Side-chain replacements in an antibody against a chagasin domain protein

A protein surface crowded with charges poses a chemical problem: a binder must displace water from those groups and offer something in return, while also fitting the nonpolar patches between them. The site here, formed largely by strands of a proteinase inhibitor I42 chagasin domain-containing protein from Mycobacteriaceae, was such a surface.

Target: MALSLTERDDGRRIDVRVGDTIELRLPENAPAGYRWGVDSLDERLLELTETYGDYPGATGSAGVACFQLRVRAPGESVLRLDYRRSWEGDAGVLTRFSVEIAASSE

Starting antibody Fv: VH: EVQLVQSGAEVKKPGSSVKVSCKASGYTFLLHDIHWVRQAPGQGLEWIGEIDPLYDKTNYNQKFKDRATLTVDKSTSTAYMELSSLRSEDTAVYYCARRIDWPQGLGTLGIWGQGTLVTVSS VL: DIQMTQSPSSVSASVGDRVTITCKASQGIDDGLAWYQQKPGKSPKLLIYAANNLQSGVPSRFSDSGSGTDFTLTISSLQPEDFATYFCQQALKIPLTFGGGTKVEIK

Modelled complex:
Amino acid sequence: MALSLTERDDGRRIDVRVGDTIELRLPENAPAGYRWGVDSLDERLLELTETYGDYPGATGSAGVACFQLRVRAPGESVLRLDYRRSWEGDAGVLTRFSVEIAASSE
Amino acid sequence: EVQLVQSGAEVKKPGSSVKVSCKASGYTFLLHDIHWVRQAPGQGLEWIGEIDPLYDKTNYNQKFKDRATLTVDKSTSTAYMELSSLRSEDTAVYYCARRIDWPQGLGTLGIWGQGTLVTVSS
Amino acid sequence: DIQMTQSPSSVSASVGDRVTITCKASQGIDDGLAWYQQKPGKSPKLLIYAANNLQSGVPSRFSDSGSGTDFTLTISSLQPEDFATYFCQQALKIPLTFGGGTKVEIK
């Protein structure tokens, strides 16, 4: 099964099965220097298979950061990504996208 | 319903410490940082710091770094703020707070505890 | 630290009045601004986040304009329940910082 997640799924428990794929789409203001990065991913349960940006074209436009994952094994874990402006270091507010992944066999 | 419920009011002497609790419910505690903010009587709001309960990682306002300690108890979904070496100017209502669910809201605090009055007097 | 300067410190107004409150950041904060309402003895209540987003359940008479450093909260037609203190907050950098507050009171 293929699941699609967006920023509106933040804080949810996501029930999946081994072999499922997950597409995570998160708004990203890359021209302003903001980037999503993976903070917590249990590699026993999840494989990050692809990352890319989906931008509407013109320089300075906001877009969407895309993360493709595959469910490899049963178990439970937190999938967490961080959103920050890279040049601000520790002074910048760090915001997050987090979900609980609950994977069952089948 | 997401709720943050704080411990009751305290009266303390100068030089002592206070530890305020904040019990979270209605969401998965590990998924959101807990922020602490105080408000002196008749005055504005002042950010003390935040704690990431997933890793027990803290960030402090430099003003409080030497006196404030933020901790969590994951088993009870409770955050704590301890302030040491209390002075009369530490008299304030202390709030715990959580960010709104929307990541583009950055550091916006959408959910607040009811507040805990700490009075420091001799 | 980003200083947030809020004005006026108080407003005396009548029900039905248009009220404007300004908030100025000491440096650019993009759209990283929030507005809160606080009634005596109560915790702050979020009204507006990311400069232009109205929190769920907040009446449409509340709005924000501005970006960068200069922001304005507008109450288009003041209601009896709107008599309160209002705070702005920059949400871009830690330490999070707040304006000094504007008390809106009955004329």

Antibody residues are marked HC (heavy chain) or LC (light chain), unmarked residues belong to the target, and numbering is sequential along each chain. All structures and binding changes were computed predictions, not measurements. Each step was made on, and compared with, the best design so far, called the reference.

The first step changed HC threonine 28 to isoleucine in CDR-H1, where the threonine only grazed Glu100. The result was a predicted gain, and the variant became the reference. HC Ile28 lay against Arg12, Arg13 and Glu100, probably covering the hydrocarbon stems of these charged side chains better. Elsewhere, HC Gln104 lost its hydrogen bonds to Tyr83 and the Pro27 backbone.

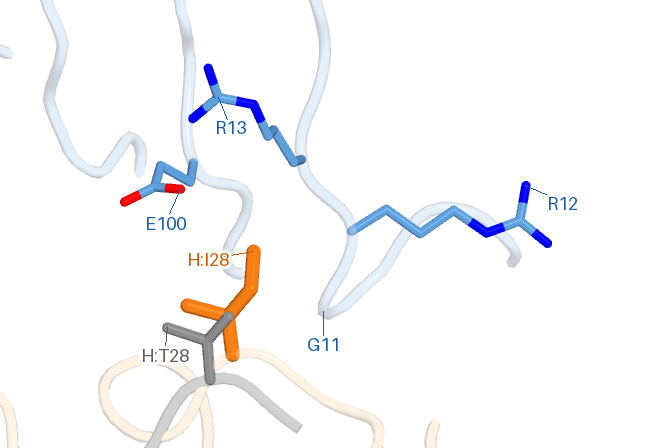
HC threonine 28 (gray) to isoleucine (orange), with target residues Gly11, Arg12, Arg13 and Glu100 in blue. In every panel, a dashed line is a polar contact in that particular model; the description keeps to bonds found in a majority of the models.

In CDR-H3, HC tryptophan 102 to lysine replaced a ring that just brushed Glu7. The variant was predicted to bind far more weakly. No reliable binding arrangement emerged, and the ring's slight contact did not explain so large an effect.

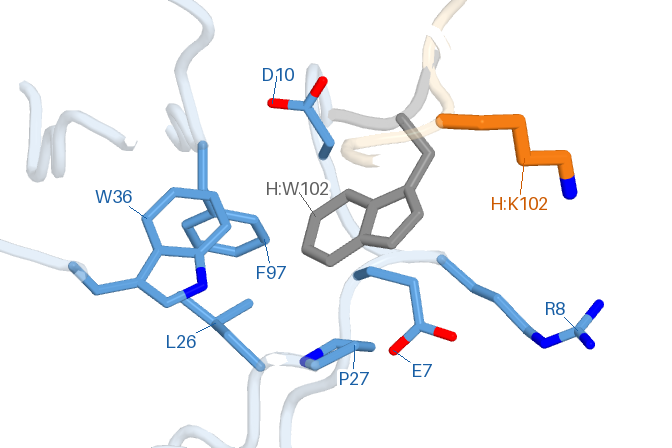
HC tryptophan 102 to lysine, overlaid on the reference pose near Glu7, Pro27 and Trp36.

HC tryptophan 102 to threonine put a small, neutral group in place of the same ring beside Glu7. This brought a large predicted loss, with the antibody's placement again uncertain. Lysine's charge was therefore unlikely to be the whole problem; the ring's bulk may have supported the loop's shape.

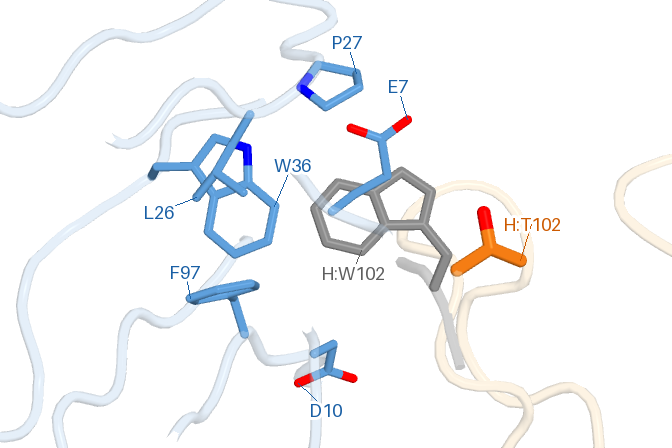
HC tryptophan 102 to threonine, overlaid on the reference pose near Glu7, Pro27 and Trp36.

HC leucine 31 to proline altered a CDR-H1 residue nestled against Gly11, Val78, Ser98 and Val99. The variant was a much poorer predicted binder and could not be placed with confidence. Proline is shorter and restricts the backbone, so it may have both vacated the patch and distorted the loop.

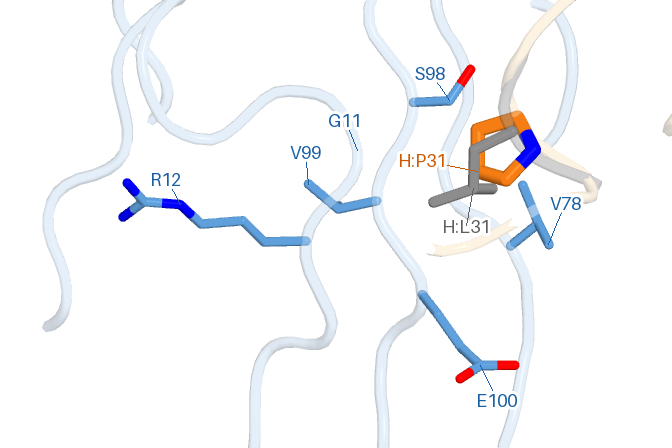
HC leucine 31 to proline, overlaid on the reference pose near Gly11, Val78, Ser98 and Val99.

Next door, HC leucine 30 to arginine changed a residue with no consistent target contact. This design was predicted to bind more tightly and became the reference. HC Arg30 formed a salt bridge with Glu100, the likely source of the gain. HC Leu106 also met Tyr34, while HC Tyr55 stopped resting on Arg80.

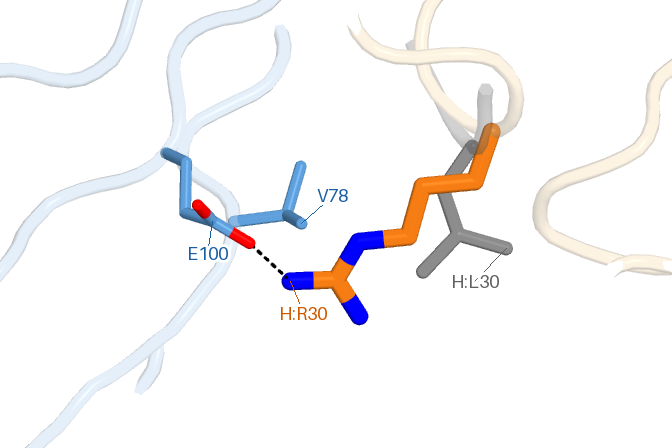
HC leucine 30 to arginine, with Val78 and Glu100.

In CDR-H2, HC leucine 54 to tryptophan enlarged a side chain seated on Val78 and Arg80. A large predicted loss followed, with no dependable model of the complex. The rigid indole was perhaps too bulky for the space.

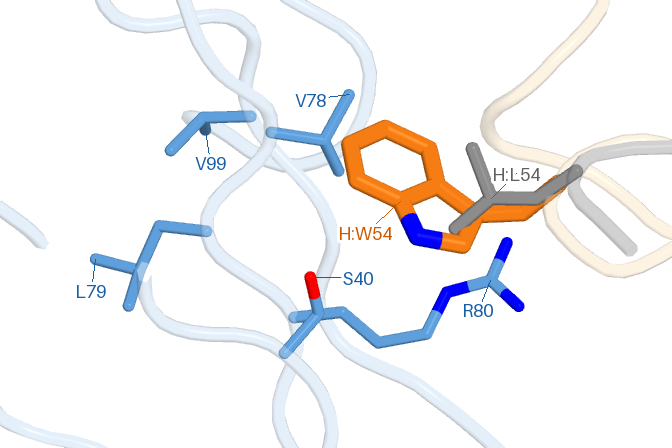
HC leucine 54 to tryptophan, overlaid on the reference pose near Ser40, Val78 and Arg80.

HC leucine 31 to tyrosine returned to the residue covering Gly11, Val78, Ser98 and Val99, whose backbone now also hydrogen-bonded to Arg80. Predicted binding was far weaker. The antibody sat differently, with HC Tyr31 against Asn29, Ser61 and Ala62 and its backbone hydrogen-bonded to Asn29 and the Ala32 backbone. Together with the proline result, this suggested that the original patch needed something close to leucine's shape.

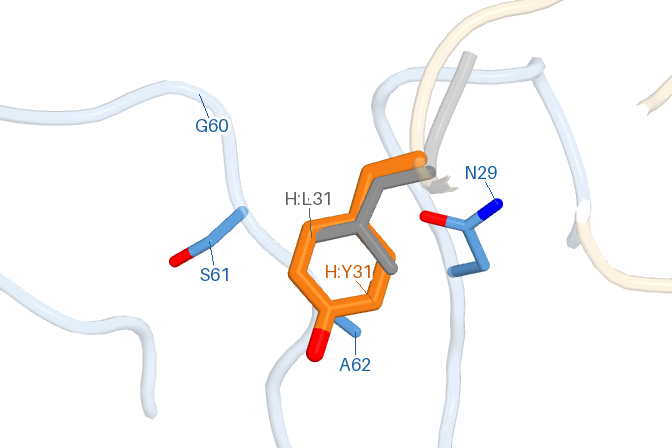
HC leucine 31 to tyrosine, with the reference antibody overlaid on the new pose near Asn29, Ser61 and Ala62.

HC leucine 54 to glutamine placed a polar amide where leucine lay on Val78 and Arg80. This was a much poorer predicted binder. HC Gln54 scarcely reached either residue. Although HC Tyr55 regained Arg80, it lost its hydrogen bond to Asp39, and HC Asp52 lost its salt bridge to Arg96. The amide probably could not reproduce leucine's nonpolar packing.

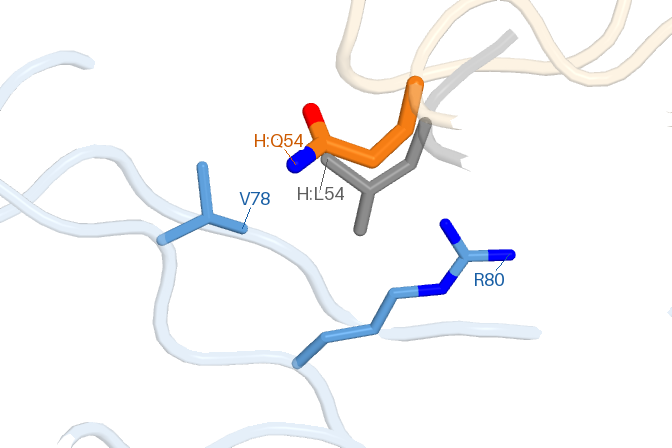
HC leucine 54 to glutamine, with Val78 and Arg80.

HC leucine 54 to serine shortened that same side chain over Val78 and Arg80. The predicted loss was large, and the binding arrangement was unresolved. With larger, polar and smaller substitutes all faring badly, both size and hydrophobicity appeared to matter.

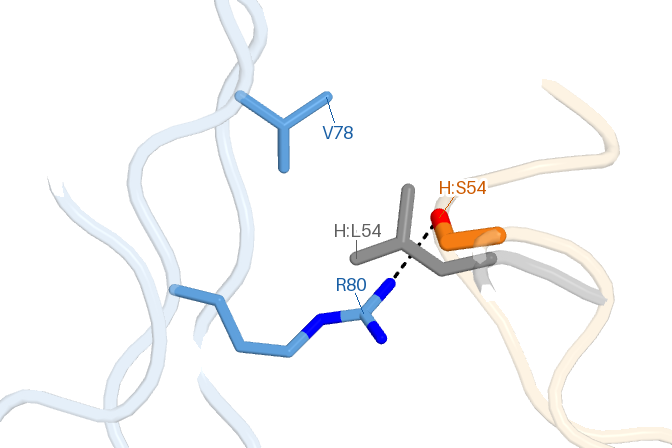
HC leucine 54 to serine, with Val78 and Arg80.

HC aspartate 52 to glutamate lengthened a CDR-H2 acid that formed salt bridges with Arg80 and Arg96. The variant was predicted to bind much more weakly and had no trustworthy pose. Since the charge was unchanged, the extra methylene may have pushed the carboxylate out of position.

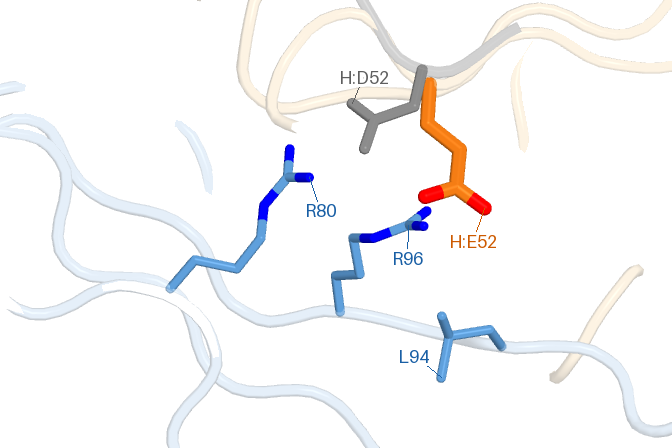
HC aspartate 52 to glutamate, overlaid on the reference pose near Arg80, Leu94 and Arg96.

HC aspartate 33 to glutamate made the same replacement in CDR-H1, at an acid paired with Arg96. Predicted binding was essentially unchanged, and the reference stayed. HC Glu33 preserved the salt bridge, suggesting more room to adjust here than at HC Asp52.

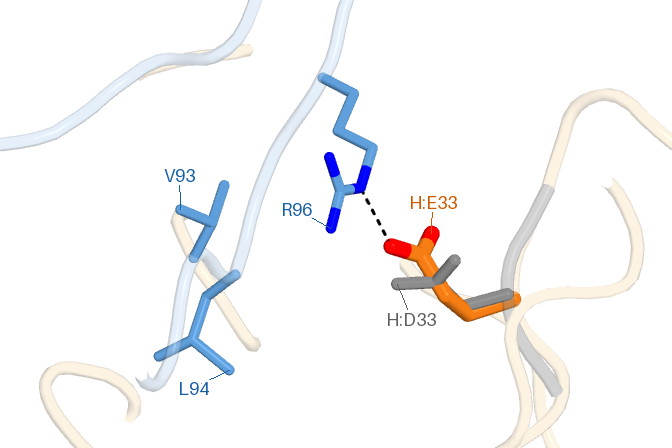
HC aspartate 33 to glutamate, with Val93, Leu94 and Arg96.

HC proline 103 to serine removed a CDR-H3 ring that rested on Glu7 and Trp36. There was no clear predicted gain or loss, so proline was retained. HC Ser103 only skimmed Thr95, and HC Arg99 came near the similarly charged Arg96. New packing of HC Arg30 on Val78 and HC Trp102 on Pro27 may have compensated.

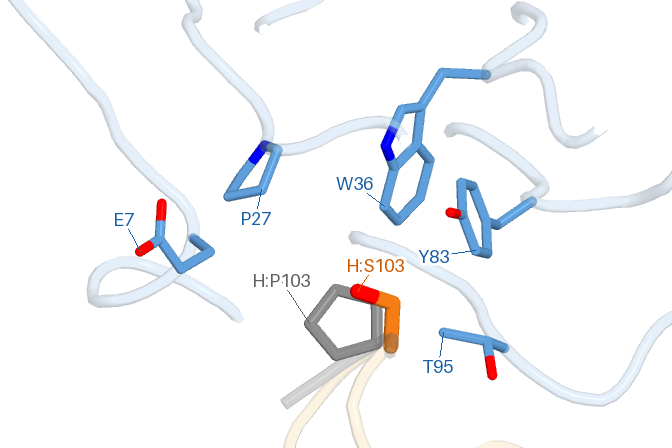
HC proline 103 to serine, with Glu7, Pro27, Trp36 and Thr95.

HC histidine 32 to phenylalanine exchanged a CDR-H1 ring in faint contact with Asp10 and Gly11. The variant was a better predicted binder and became the reference. HC Phe32 settled on Gly11, where the absence of a side chain plausibly let a flat, nonpolar ring approach the backbone. The antibody also shifted, bringing HC Arg30 onto Val78 and HC Tyr55 onto Arg80, while HC Leu106 traded Tyr34 for Val93. HC Asp52 lost its bridge to Arg96, and HC Arg99 left Thr95. The gain may thus have reflected the wider rearrangement too.

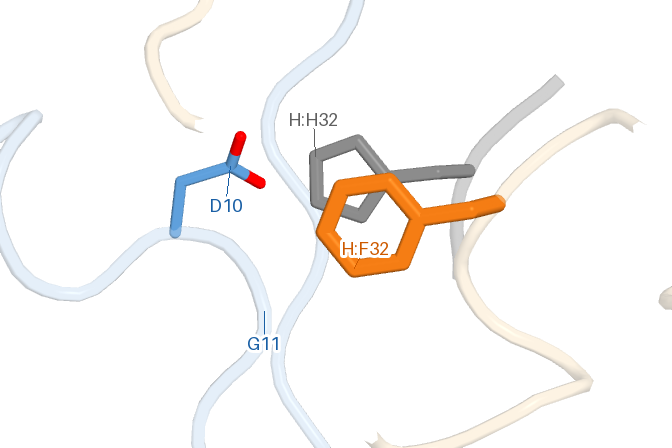
HC histidine 32 to phenylalanine, with Asp10 and Gly11.

HC lysine 57 to asparagine replaced a CDR-H2 residue that formed a salt bridge with Asp90. Much weaker binding was predicted. HC Asn57 found no lasting partner, and the antibody shifted, losing the HC Tyr55 hydrogen bond to Asp39 as well as HC Leu106's contact with Val93 and backbone hydrogen bond to Leu94. Lysine's reach and charge had probably helped hold the orientation.

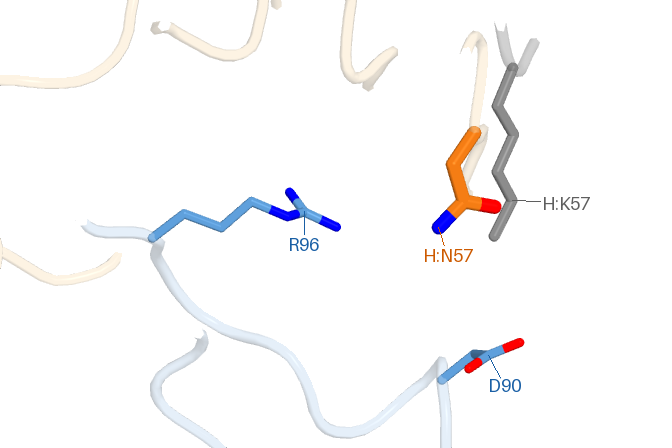
HC lysine 57 to asparagine, with Asp90 and Arg96.

In CDR-L1, LC aspartate 30 to threonine neutralized an acid paired with Arg85. Predicted binding stayed about level, and the replacement was not kept. LC Thr30 made no regular target contact, so the salt bridge apparently contributed little, as can happen when water competes for both charges.

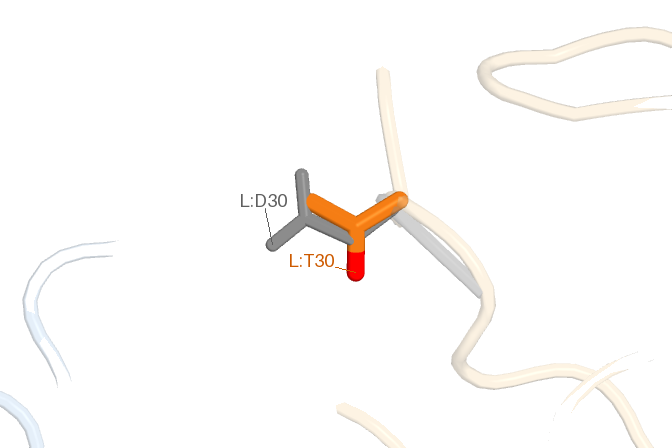
LC aspartate 30 to threonine, with the reference antibody overlaid on the new pose and no target residue near enough to draw.

HC isoleucine 28 to glutamate introduced an acid where isoleucine covered Arg12, Arg13 and Glu100. The outcome was a large predicted loss, with no well-defined complex. Despite the nearby arginines, glutamate may have been repelled by Glu100 and, like threonine, offered less nonpolar surface.

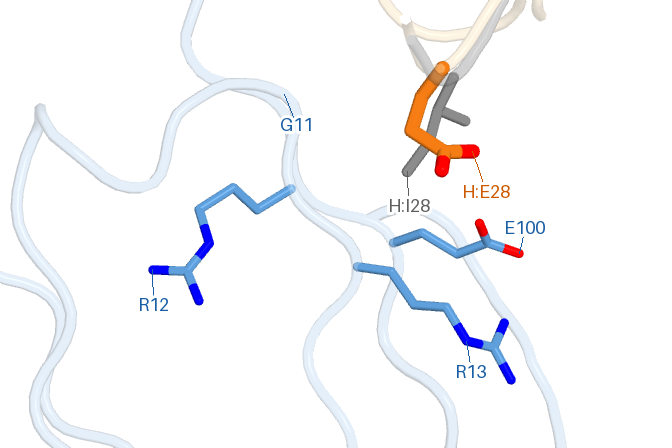
HC isoleucine 28 to glutamate, with Gly11, Arg12, Arg13 and Glu100.

HC tyrosine 55 to lysine changed a CDR-H2 residue that hydrogen-bonded to Asp39 and leaned on Arg80. The variant was predicted to bind more tightly and became the reference. HC Lys55 formed a salt bridge with Asp39, which presumably outweighed its closeness to the positive Arg80. HC Trp102 also gained contact with Pro27.

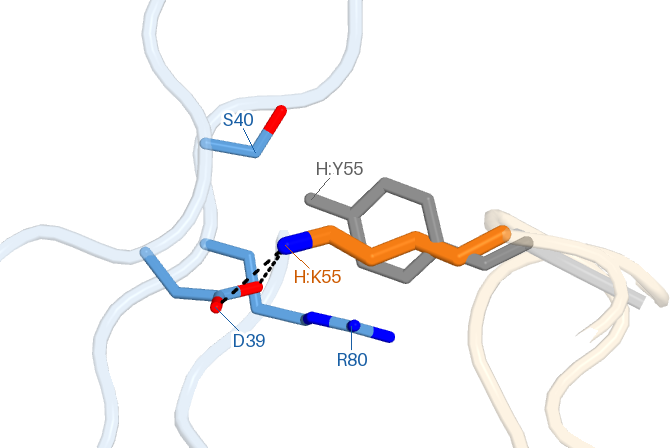
HC tyrosine 55 to lysine, with Asp39, Ser40 and Arg80.

The best design overall carried HC Ile28, HC Arg30, HC Phe32 and HC Lys55. It was a far better predicted binder than the start, with a confidently modelled interface.

Final design: VH: EVQLVQSGAEVKKPGSSVKVSCKASGYIFRLFDIHWVRQAPGQGLEWIGEIDPLKDKTNYNQKFKDRATLTVDKSTSTAYMELSSLRSEDTAVYYCARRIDWPQGLGTLGIWGQGTLVTVSS VL: DIQMTQSPSSVSASVGDRVTITCKASQGIDDGLAWYQQKPGKSPKLLIYAANNLQSGVPSRFSDSGSGTDFTLTISSLQPEDFATYFCQQALKIPLTFGGGTKVEIK

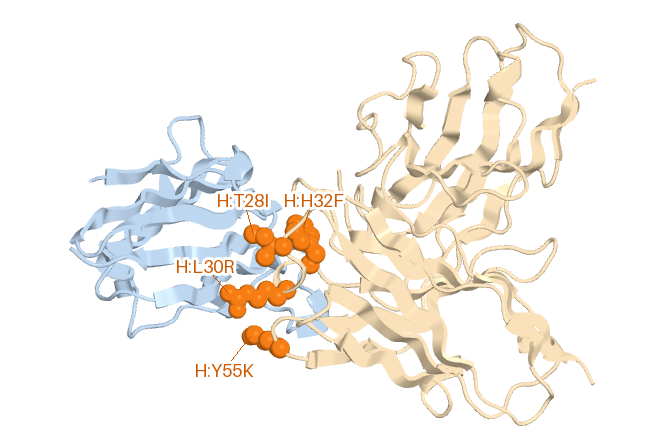
The final complex, with the target pale blue, the antibody pale orange and side chains differing from the start as orange spheres.

For this target, the predictions favored well-fitted nonpolar side chains: HC Leu31 and HC Leu54 around Val78, HC Ile28 across Arg12, Arg13 and Glu100, and HC Phe32 on Gly11. They also favored keeping HC Trp102, beside Glu7 and Pro27. HC Leu106 lay along Val93 to Arg96, although it was never varied.

Around this packing, the predictions favored complementary charges: HC Arg30 for Glu100, HC Lys55 for Asp39, HC Lys57 for Asp90, the short HC Asp52 for Arg80, and either acid at HC position 33 for Arg96. HC Pro103 and LC Asp30 tolerated the replacements tried. The changes to avoid were reshaping HC Leu31 or HC Leu54, making the latter polar, shrinking HC Trp102, lengthening HC Asp52, neutralizing HC Lys57 and placing an acid at HC position 28.